Designing a minibinder against the thioesterase THEM4

An aspartate, with a glutamate beside it, sits on a helix next to an exposed strand edge in our target, the acyl-coenzyme A thioesterase THEM4 from candidate phyla bacteria.

Target sequence: MNTDFLMDEWCFACGHKNEHGLQLNITETAEGVEAIIEPPTWTQGYNKIIHGGIIATILDEMAVWAAYKKGYKSVTAQLNMRIKKALQVDDQYTAKAKVVTVKHKLIQAKSEITNKTHEIMAFADVKLIRTD

Starting 70-residue binder: GNYDITLRVTFYKNKAIVDINGTIYELDLRKGEAKLLKPGKGISSAELEYFEETAAILAFKYRRFFLILQ

Predicted structure:
């Protein structure tokens, strides 16, 4: 997959022109990237719980952005994630990601979503392949 | 509430394999569709419905990404 699509204005997770997307505002930090998430009602699955597919999208997107901010255009080759606690609509969470290793074309990244008390709700190990 | 979902996505050409707690889907990234390959052992119908929706969301997300690469 090409990161140019994930970084454009129409990207589902971060695109500002995609009015049906998440419109994440991803900012650079000392270790990687972060975004504040306030899940809208349309992202829910059951009983105001955010659907797992949306969580996977966030964790994957954050990892790709962490690599991009370090100067690496990449595509996701593998996403390994675990959802430990359900995320609620109308609550606030923090998504974070960082690059852990870069070895030739292979990038290993980690991403996570935490709540206001810093409990880990979900996390992922992401294998990215450089395309630059 | 507390629940525990493990999900793995591995990409291969125009397809992806999604493993959700042992239930396996194949995504057709060209069509944006998910196909059940194997239900997890002991999976309930409610869990299967939820995982099918999860796989469909992933297929939809990655179809758009795939189409741009064409």
């Amino acid at each position: 997959m090409n990161t140019d699509f994930l970084m454009d204005e129409w990207c589902f997770a971060c695109g500002h022109k995609n009015e049906h997307g998440l419109q994440l505002n991803i900012t650079e930090t000392a270790e990687g990237v972060e975004a504040i998430i306030e899940p809208p009602t349309w992202t829910q699955g059951y009983n105001k719980i955010i659907h797992g597919g949306i969580i996977a999208t966030i964790l994957d997107e954050m990892a790709v952005w962490a690599a991009y901010k370090k100067g690496y255009k990449s595509v996701t080759a593998q996403l390994n994630m675990r959802i430990k606690k359900a995320l609620q609509v109308d609550d606030q969470y923090t998504a974070k990601a960082k690059v852990v290793t870069v070895k030739h074309k292979l990038i290993q990244a980690k991403s996570e979503i935490t709540n206001k008390t810093h409990e880990i709700m979900a996390f992922a190990d992401v294998k990215l392949i450089r395309t630059d | 509430g507390n629940y525990d979902i493990t999900l793995r996505v591995t990409f291969y050409k125009n397809k992806a394999i999604v493993d959700i707690n042992g239930t396996i889907y194949e995504l057709d990234l060209r069509k944006g569709e998910a196909k059940l390959l194997k239900p997890g052992k002991g999976i309930s119908s409610a869990e299967l419905e939820y995982f099918e929706e999860t796989a469909a969301i992933l297929a939809f997300k990655y179809r758009r990404f795939f189409l741009i690469l064409q």

Nothing here is measured in a lab: structures and outcomes alike are computed. The binder lays its first strand along target Thr76 to Ile83 and its helix across target His51 to Glu61. Each round mutates the reference, the best design so far. Mutations are always in the binder, and the residues they contact are the target's.

Problem. T10N changes a strand residue hydrogen-bonded to target Gln78, and R64Q a helix residue bonded to the backbone of target Trp10. Is the variant a stronger or weaker candidate?

Solution. Neither; predicted binding is about equal, so the reference stays. Asparagine keeps the Gln78 bond, while glutamine only grazes Phe5 and Phe12, suggesting the Trp10 bond is dispensable.

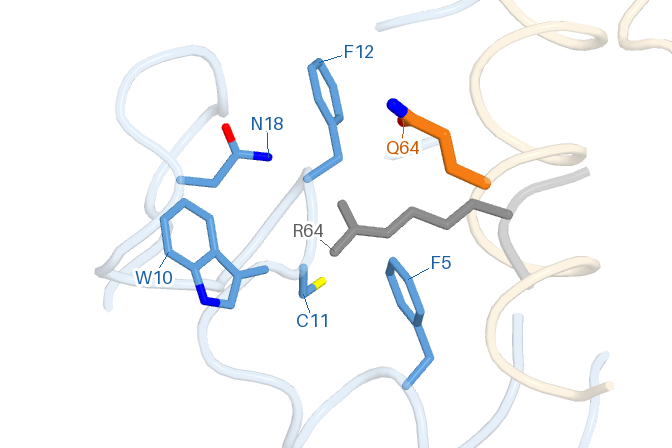
R64Q near target Trp10 and Phe12, with the old side chain gray, the new one orange and target residues blue. The close-ups each come from a single predicted structure, whose polar contacts are dashed; the text counts only contacts that most of the models share.

Problem. D4A removes a loop salt bridge to target Arg82, and R8G a strand side chain lying against Gln78 and Asn80. Is binding tighter or looser?

Solution. Far looser, by prediction. Both replacements hardly reach the target. The lost charge pair may matter, as may glycine's tendency to destabilize strands.

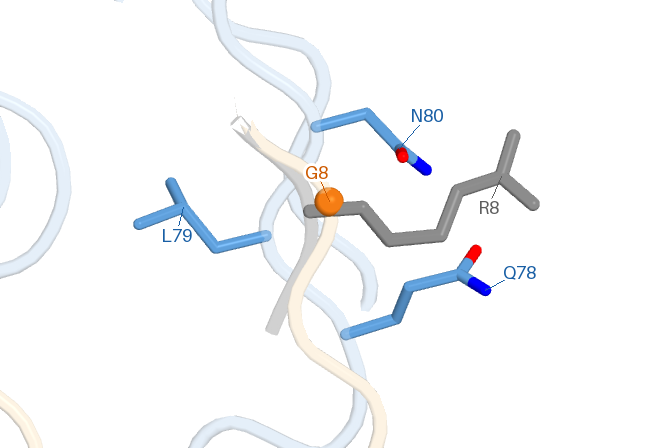
R8G beside target Gln78, Leu79 and Asn80.

Problem. L7Y alters a strand residue that pairs backbones with target Met81 and leans on it. Y62A removes a helix hydrogen bond to target Asp60. Is this worth synthesizing?

Solution. No, it is predicted to bind far worse. The new tyrosine keeps both Met81 contacts, but alanine loses Asp60, making position 62 the likelier culprit.

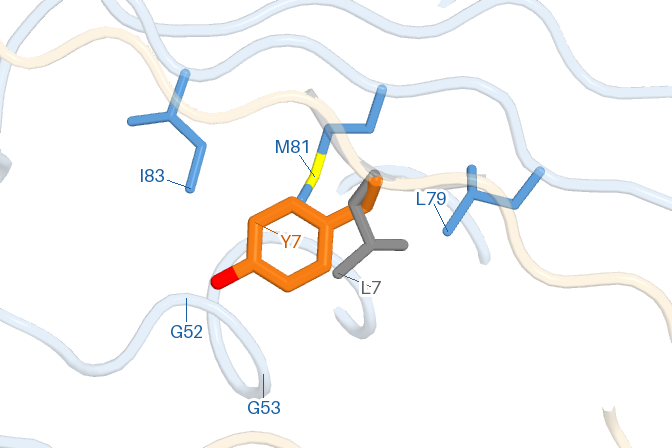
L7Y among target Leu79, Met81 and Ile83.

Problem. L7W and Y62H revisit those partners of target Met81 and Asp60. What is the net effect?

Solution. A predicted loss. Tryptophan adds contacts with Gly52, Gly53, Ala56 and Ile83, and histidine still bonds to Asp60. Binder Ile5 loses its packing against target Ile83, so crowding may offset the extra contact.

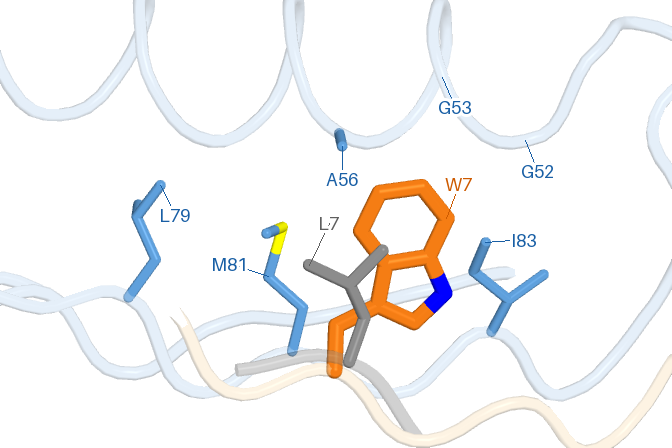
L7W among target Gly53, Ala56, Met81 and Ile83.

Problem. In the helix, E53Q changes a residue that touches and hydrogen-bonds to target His51, and L58I one that skims Gly53 and Ala56. Stronger or weaker?

Solution. Neither, computationally, and the reference stands. Glutamine keeps both His51 contacts, so the charge seems unnecessary. Isoleucine settles against Ala56 without evident benefit.

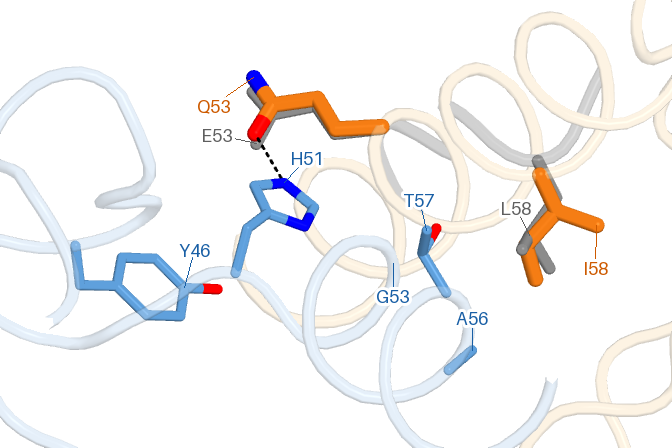
E53Q and L58I near target His51 and Ala56.

Problem. F60G removes a helix ring with no steady target contact. K61Y replaces a lysine that rests on target Thr57 and salt-bridges to Asp60. Tighter or looser?

Solution. Tighter, by prediction, and this becomes the reference. Binder Tyr61 lies over Thr57 and Asp60 and hydrogen-bonds to Glu61's side chain and backbone. A ring with a polar tip plausibly suits this acidic surface, though the glycine, still out of contact, may contribute indirectly.

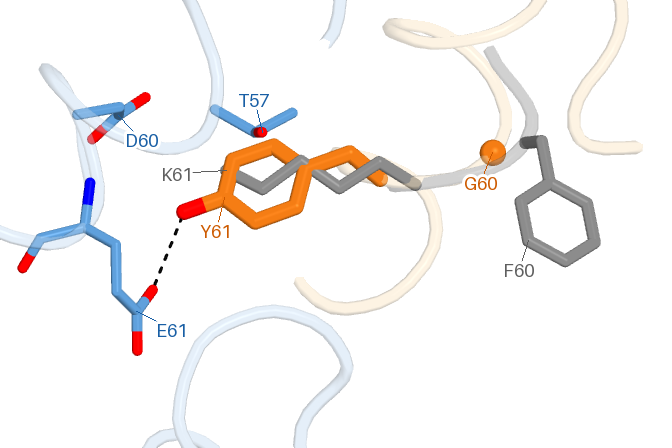
K61Y and F60G, with target Thr57, Asp60 and Glu61.

Problem. A46R changes a helix residue whose backbone bonds to target Tyr46. L58W enlarges a leucine that skims Gly53, Ala56 and Thr57. Worth synthesizing?

Solution. No, predicted binding is worse. Arginine loses the Tyr46 bond. Tryptophan reaches Gly53, Ala56, Asp60 and Leu79, but binder Val9 and Tyr61 each lose a contact, perhaps displaced by its bulk.

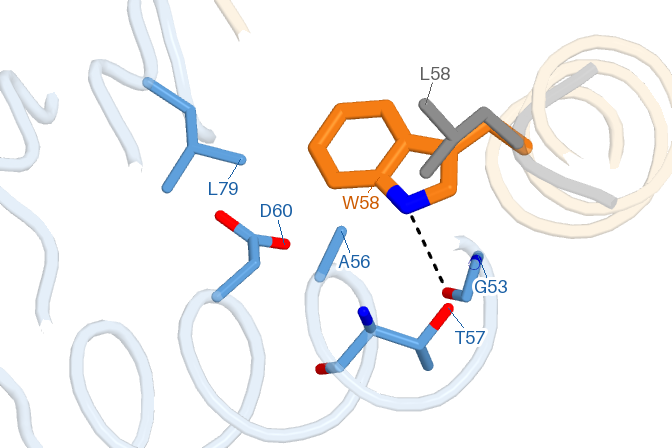
L58W among target Gly53, Ala56, Asp60 and Leu79.

Problem. Y3M replaces a loop ring touching target Ile49, Ile83, Lys85 and Ala86. Y62V replaces the tyrosine that now both bonds to and rests on Asp60. What is the net effect?

Solution. A computed loss. Methionine keeps most loop contacts and adds a backbone bond to Lys84, whereas valine loses Asp60 entirely, the likelier cause.

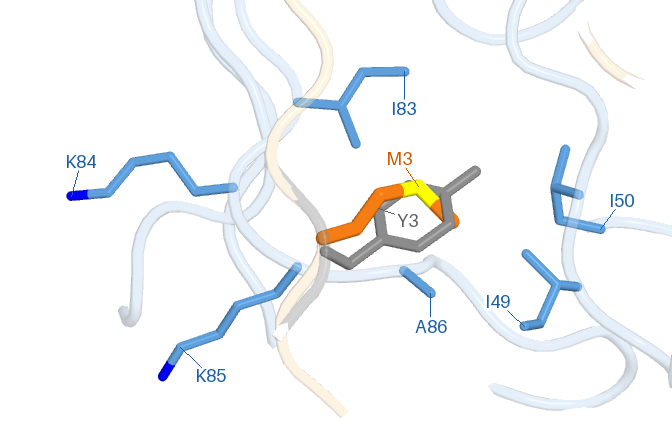
Y3M near target Ile83, Lys84, Lys85 and Ala86.

Problem. Y50T shrinks a helix residue touching target Tyr46 and His51 and bonded to Gly52's backbone. I57V trims one against His51 and Gly53. Stronger or weaker?

Solution. Neither; the prediction hardly moves, nor does the reference change. Threonine just brushes His51 and valine keeps only Gly53, so this patch seems to tolerate smaller residues.

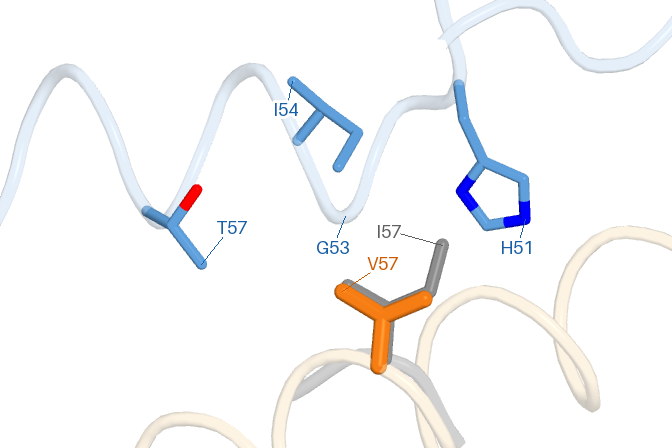
I57V near target His51 and Gly53.

Problem. E53Y puts a ring where glutamate touches target His51. Y61K returns lysine in place of the tyrosine contacting Thr57, Asp60 and Glu61. Tighter or looser?

Solution. Looser, in the model. His51 contact persists, and lysine salt-bridges to both acids, but binder Tyr62 no longer rests on Asp60. Charge pairing may be a poor substitute for the ring.

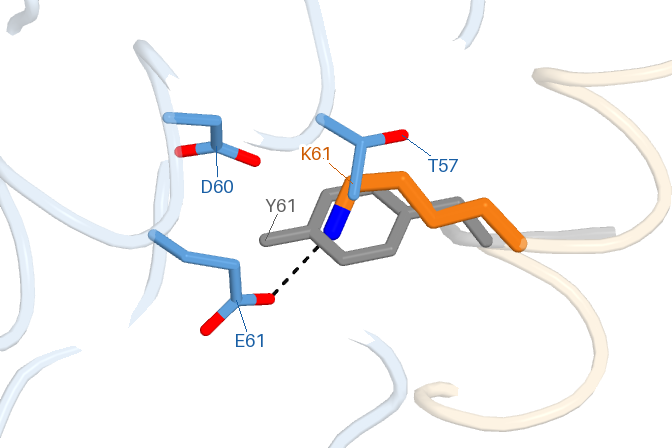
Y61K facing target Thr57, Asp60 and Glu61.

Problem. V9L lengthens a strand residue that pairs with and leans on target Leu79. E53M replaces the glutamate against His51. Worth synthesizing?

Solution. No, it is expected to bind worse. Methionine still touches His51, while leucine keeps the backbone bond but loses side-chain contact with Leu79. Valine's compact, strand-favoring shape may fit better.

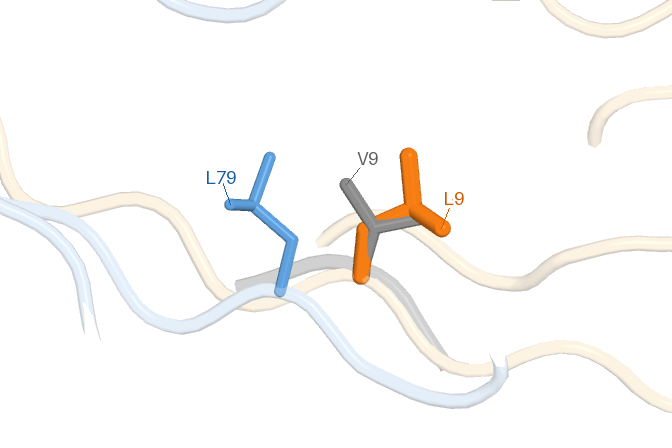
V9L beside target Leu79.

Problem. Y61Q and Y62L replace both tyrosines over target Asp60, the first of which also contacts Thr57 and Glu61. What is the net effect?

Solution. A large predicted loss. Glutamine touches Phe12 and Thr57, and leucine finds no steady partner. Neither engages the acids, which probably explains the drop.

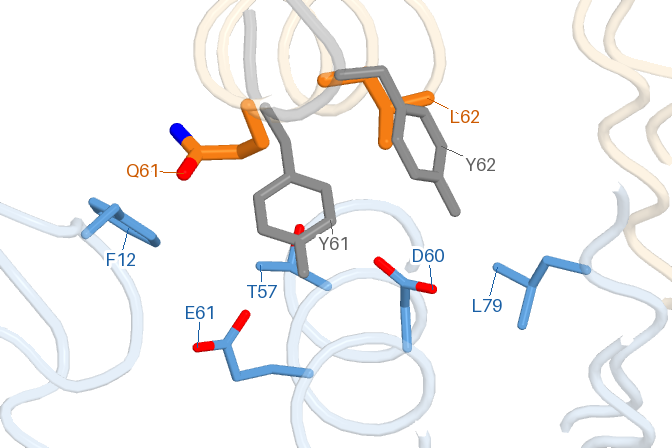
Y61Q and Y62L near target Phe12, Thr57, Asp60 and Glu61.

Problem. Y3E replaces the loop ring against target Ile49, Ile83, Lys85 and Ala86. F65Y adds a hydroxyl to a helix ring against Val75 and Thr76. Stronger or weaker?

Solution. Stronger, by prediction, giving a new reference. Glutamate only grazes Ile83, while binder Tyr65 keeps its contacts, adds Leu6 and hydrogen-bonds to Thr76's backbone and side chain. The hydroxyl is the plausible source, although the mutations are not tested separately.

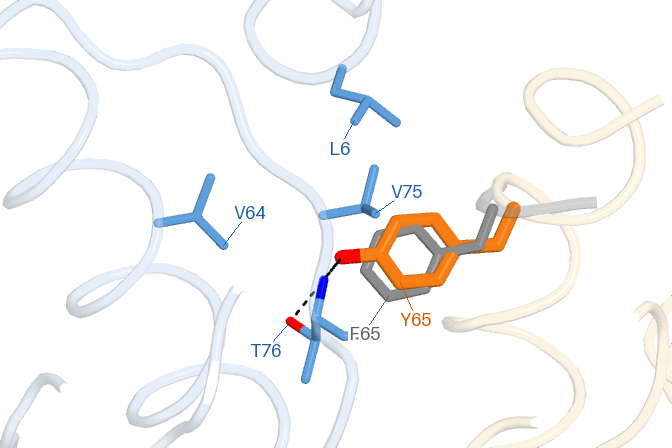
F65Y among target Leu6, Val75 and Thr76.

Problem. E3H changes the loop residue grazing target Ile83, and A56S a helix residue with no steady contact. Tighter or looser?

Solution. Neither; modelled affinity about matches the reference, which we keep. Histidine brushes Ile83 and Lys84 and serine stays clear, so both positions look peripheral.

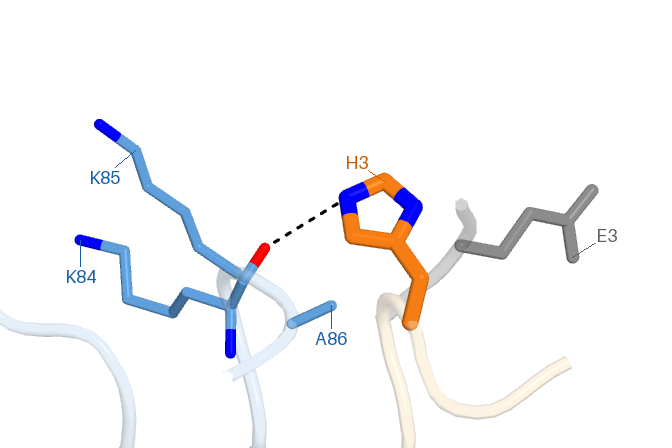
E3H near target Lys84, Lys85 and Ala86, with the old binder laid onto the new pose.

Problem. T10I removes the strand hydroxyl bonded to target Gln78. Y61R replaces the ring touching Phe12, Thr57 and Asp60 and bonded to Glu61. Worth synthesizing?

Solution. No, the prediction is worse. Isoleucine touches Gln78 without bonding, and arginine salt-bridges to both acids but loses Phe12. As with lysine, charge may not replace the ring, though the Gln78 bond could also count.

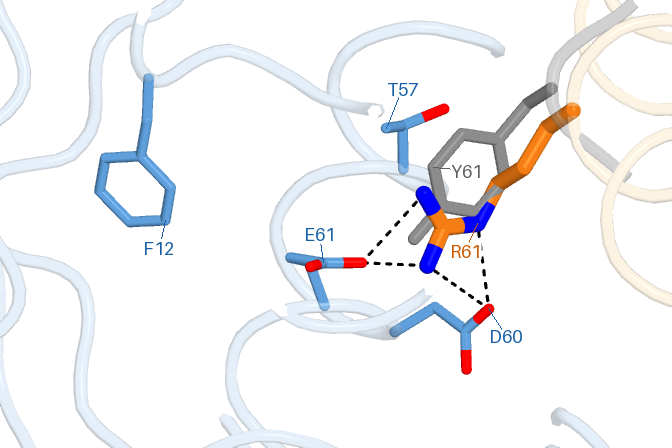
Y61R near target Phe12, Thr57, Asp60 and Glu61.

Problem. Y50F removes the hydroxyl from a residue touching target His51 and bonded to Gly52. Y65M replaces the tyrosine contacting Leu6, Val75 and Thr76. What is the net effect?

Solution. A modelled loss. Phenylalanine keeps only His51, and methionine merely skims Asp60 and Thr76. Since the Gly52 bond disappears harmlessly in the Y50T variant, position 65 is the likelier cause.

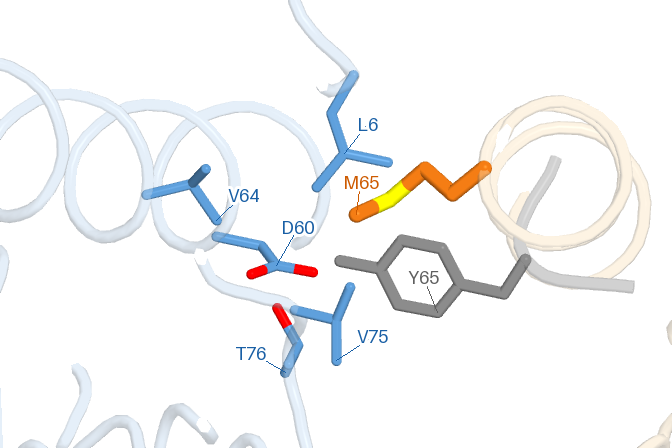
Y65M near target Leu6, Asp60, Val75 and Thr76.

Problem. V9M changes the strand partner of target Leu79, and Y62R the tyrosine bonded to Asp60. Stronger or weaker?

Solution. Far weaker, by prediction. Methionine keeps both Leu79 contacts, but arginine, despite its complementary charge, finds no steady partner. Binder Tyr61, Arg64 and Tyr65 also lose contacts, suggesting Tyr62 helps seat the helix.

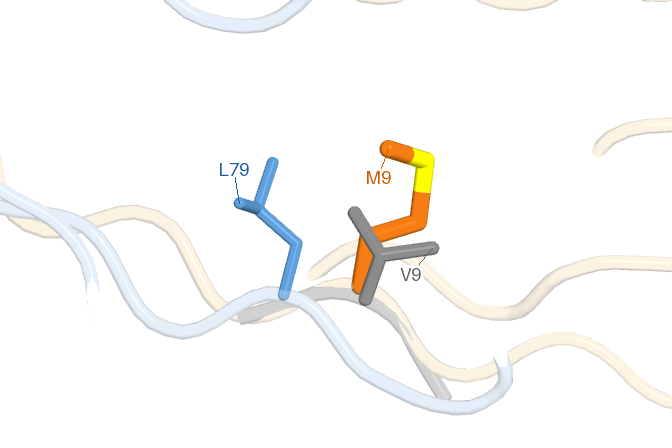
V9M beside target Leu79.

Problem. F11W enlarges a strand ring that touches target Thr76 and Ala77 and pairs backbones with the latter. L58I again replaces the leucine skimming Gly53, Ala56 and Thr57. Tighter or looser?

Solution. Looser, in the model. Tryptophan keeps those contacts and isoleucine meets Ala56, but binder Thr10 loses its Gln78 bond. L58I appears tolerated earlier, so suspicion falls on tryptophan, though the contacts explain little.

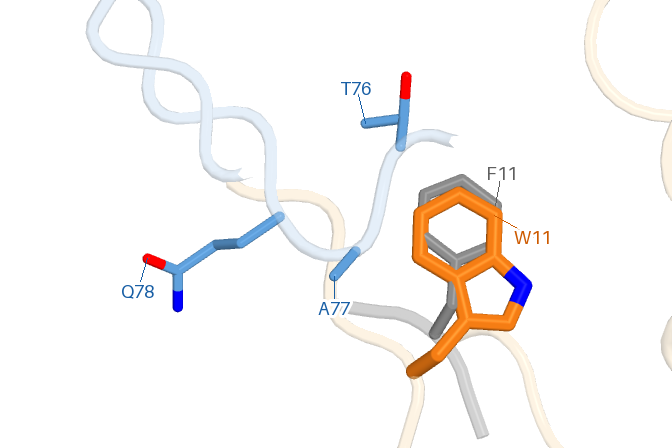
F11W beside target Thr76, Ala77 and Gln78.

The best design carries Y3E, F60G, K61Y and F65Y, and is predicted to bind far better than the start, with a confidently modelled interface.

Final sequence: GNEDITLRVTFYKNKAIVDINGTIYELDLRKGEAKLLKPGKGISSAELEYFEETAAILAGYYRRYFLILQ

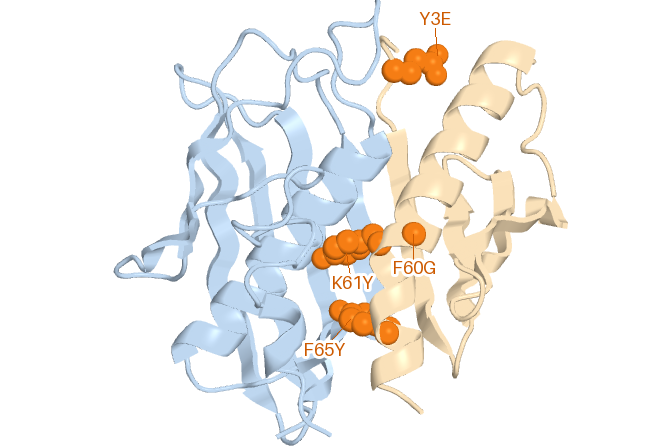
The final complex, target pale blue and binder pale orange, with side chains that differ from the start as orange spheres.

What does this target want? The predictions favor a strand in which binder Ile5, Leu7, Val9 and Phe11 pair with target Ile83, Met81, Leu79 and Ala77, with binder Asp4 and Arg8 retained to meet target Arg82, Gln78 and Asn80. On the helix they favor three tyrosines, each offering a ring and a hydroxyl: Tyr61 for target Thr57 and Glu61, Tyr62 for Asp60, and Tyr65 for Thr76. Binder positions 3, 50, 56 and 57 look more forgiving.

With the caution that mutations always come in pairs, the predictions argue against enlarging positions 7, 9 and 11, placing tryptophan at 58, or trading the tyrosines at 61 and 62 for positive charges. Above all they favor keeping Tyr62, since every variant replacing it is predicted to bind worse.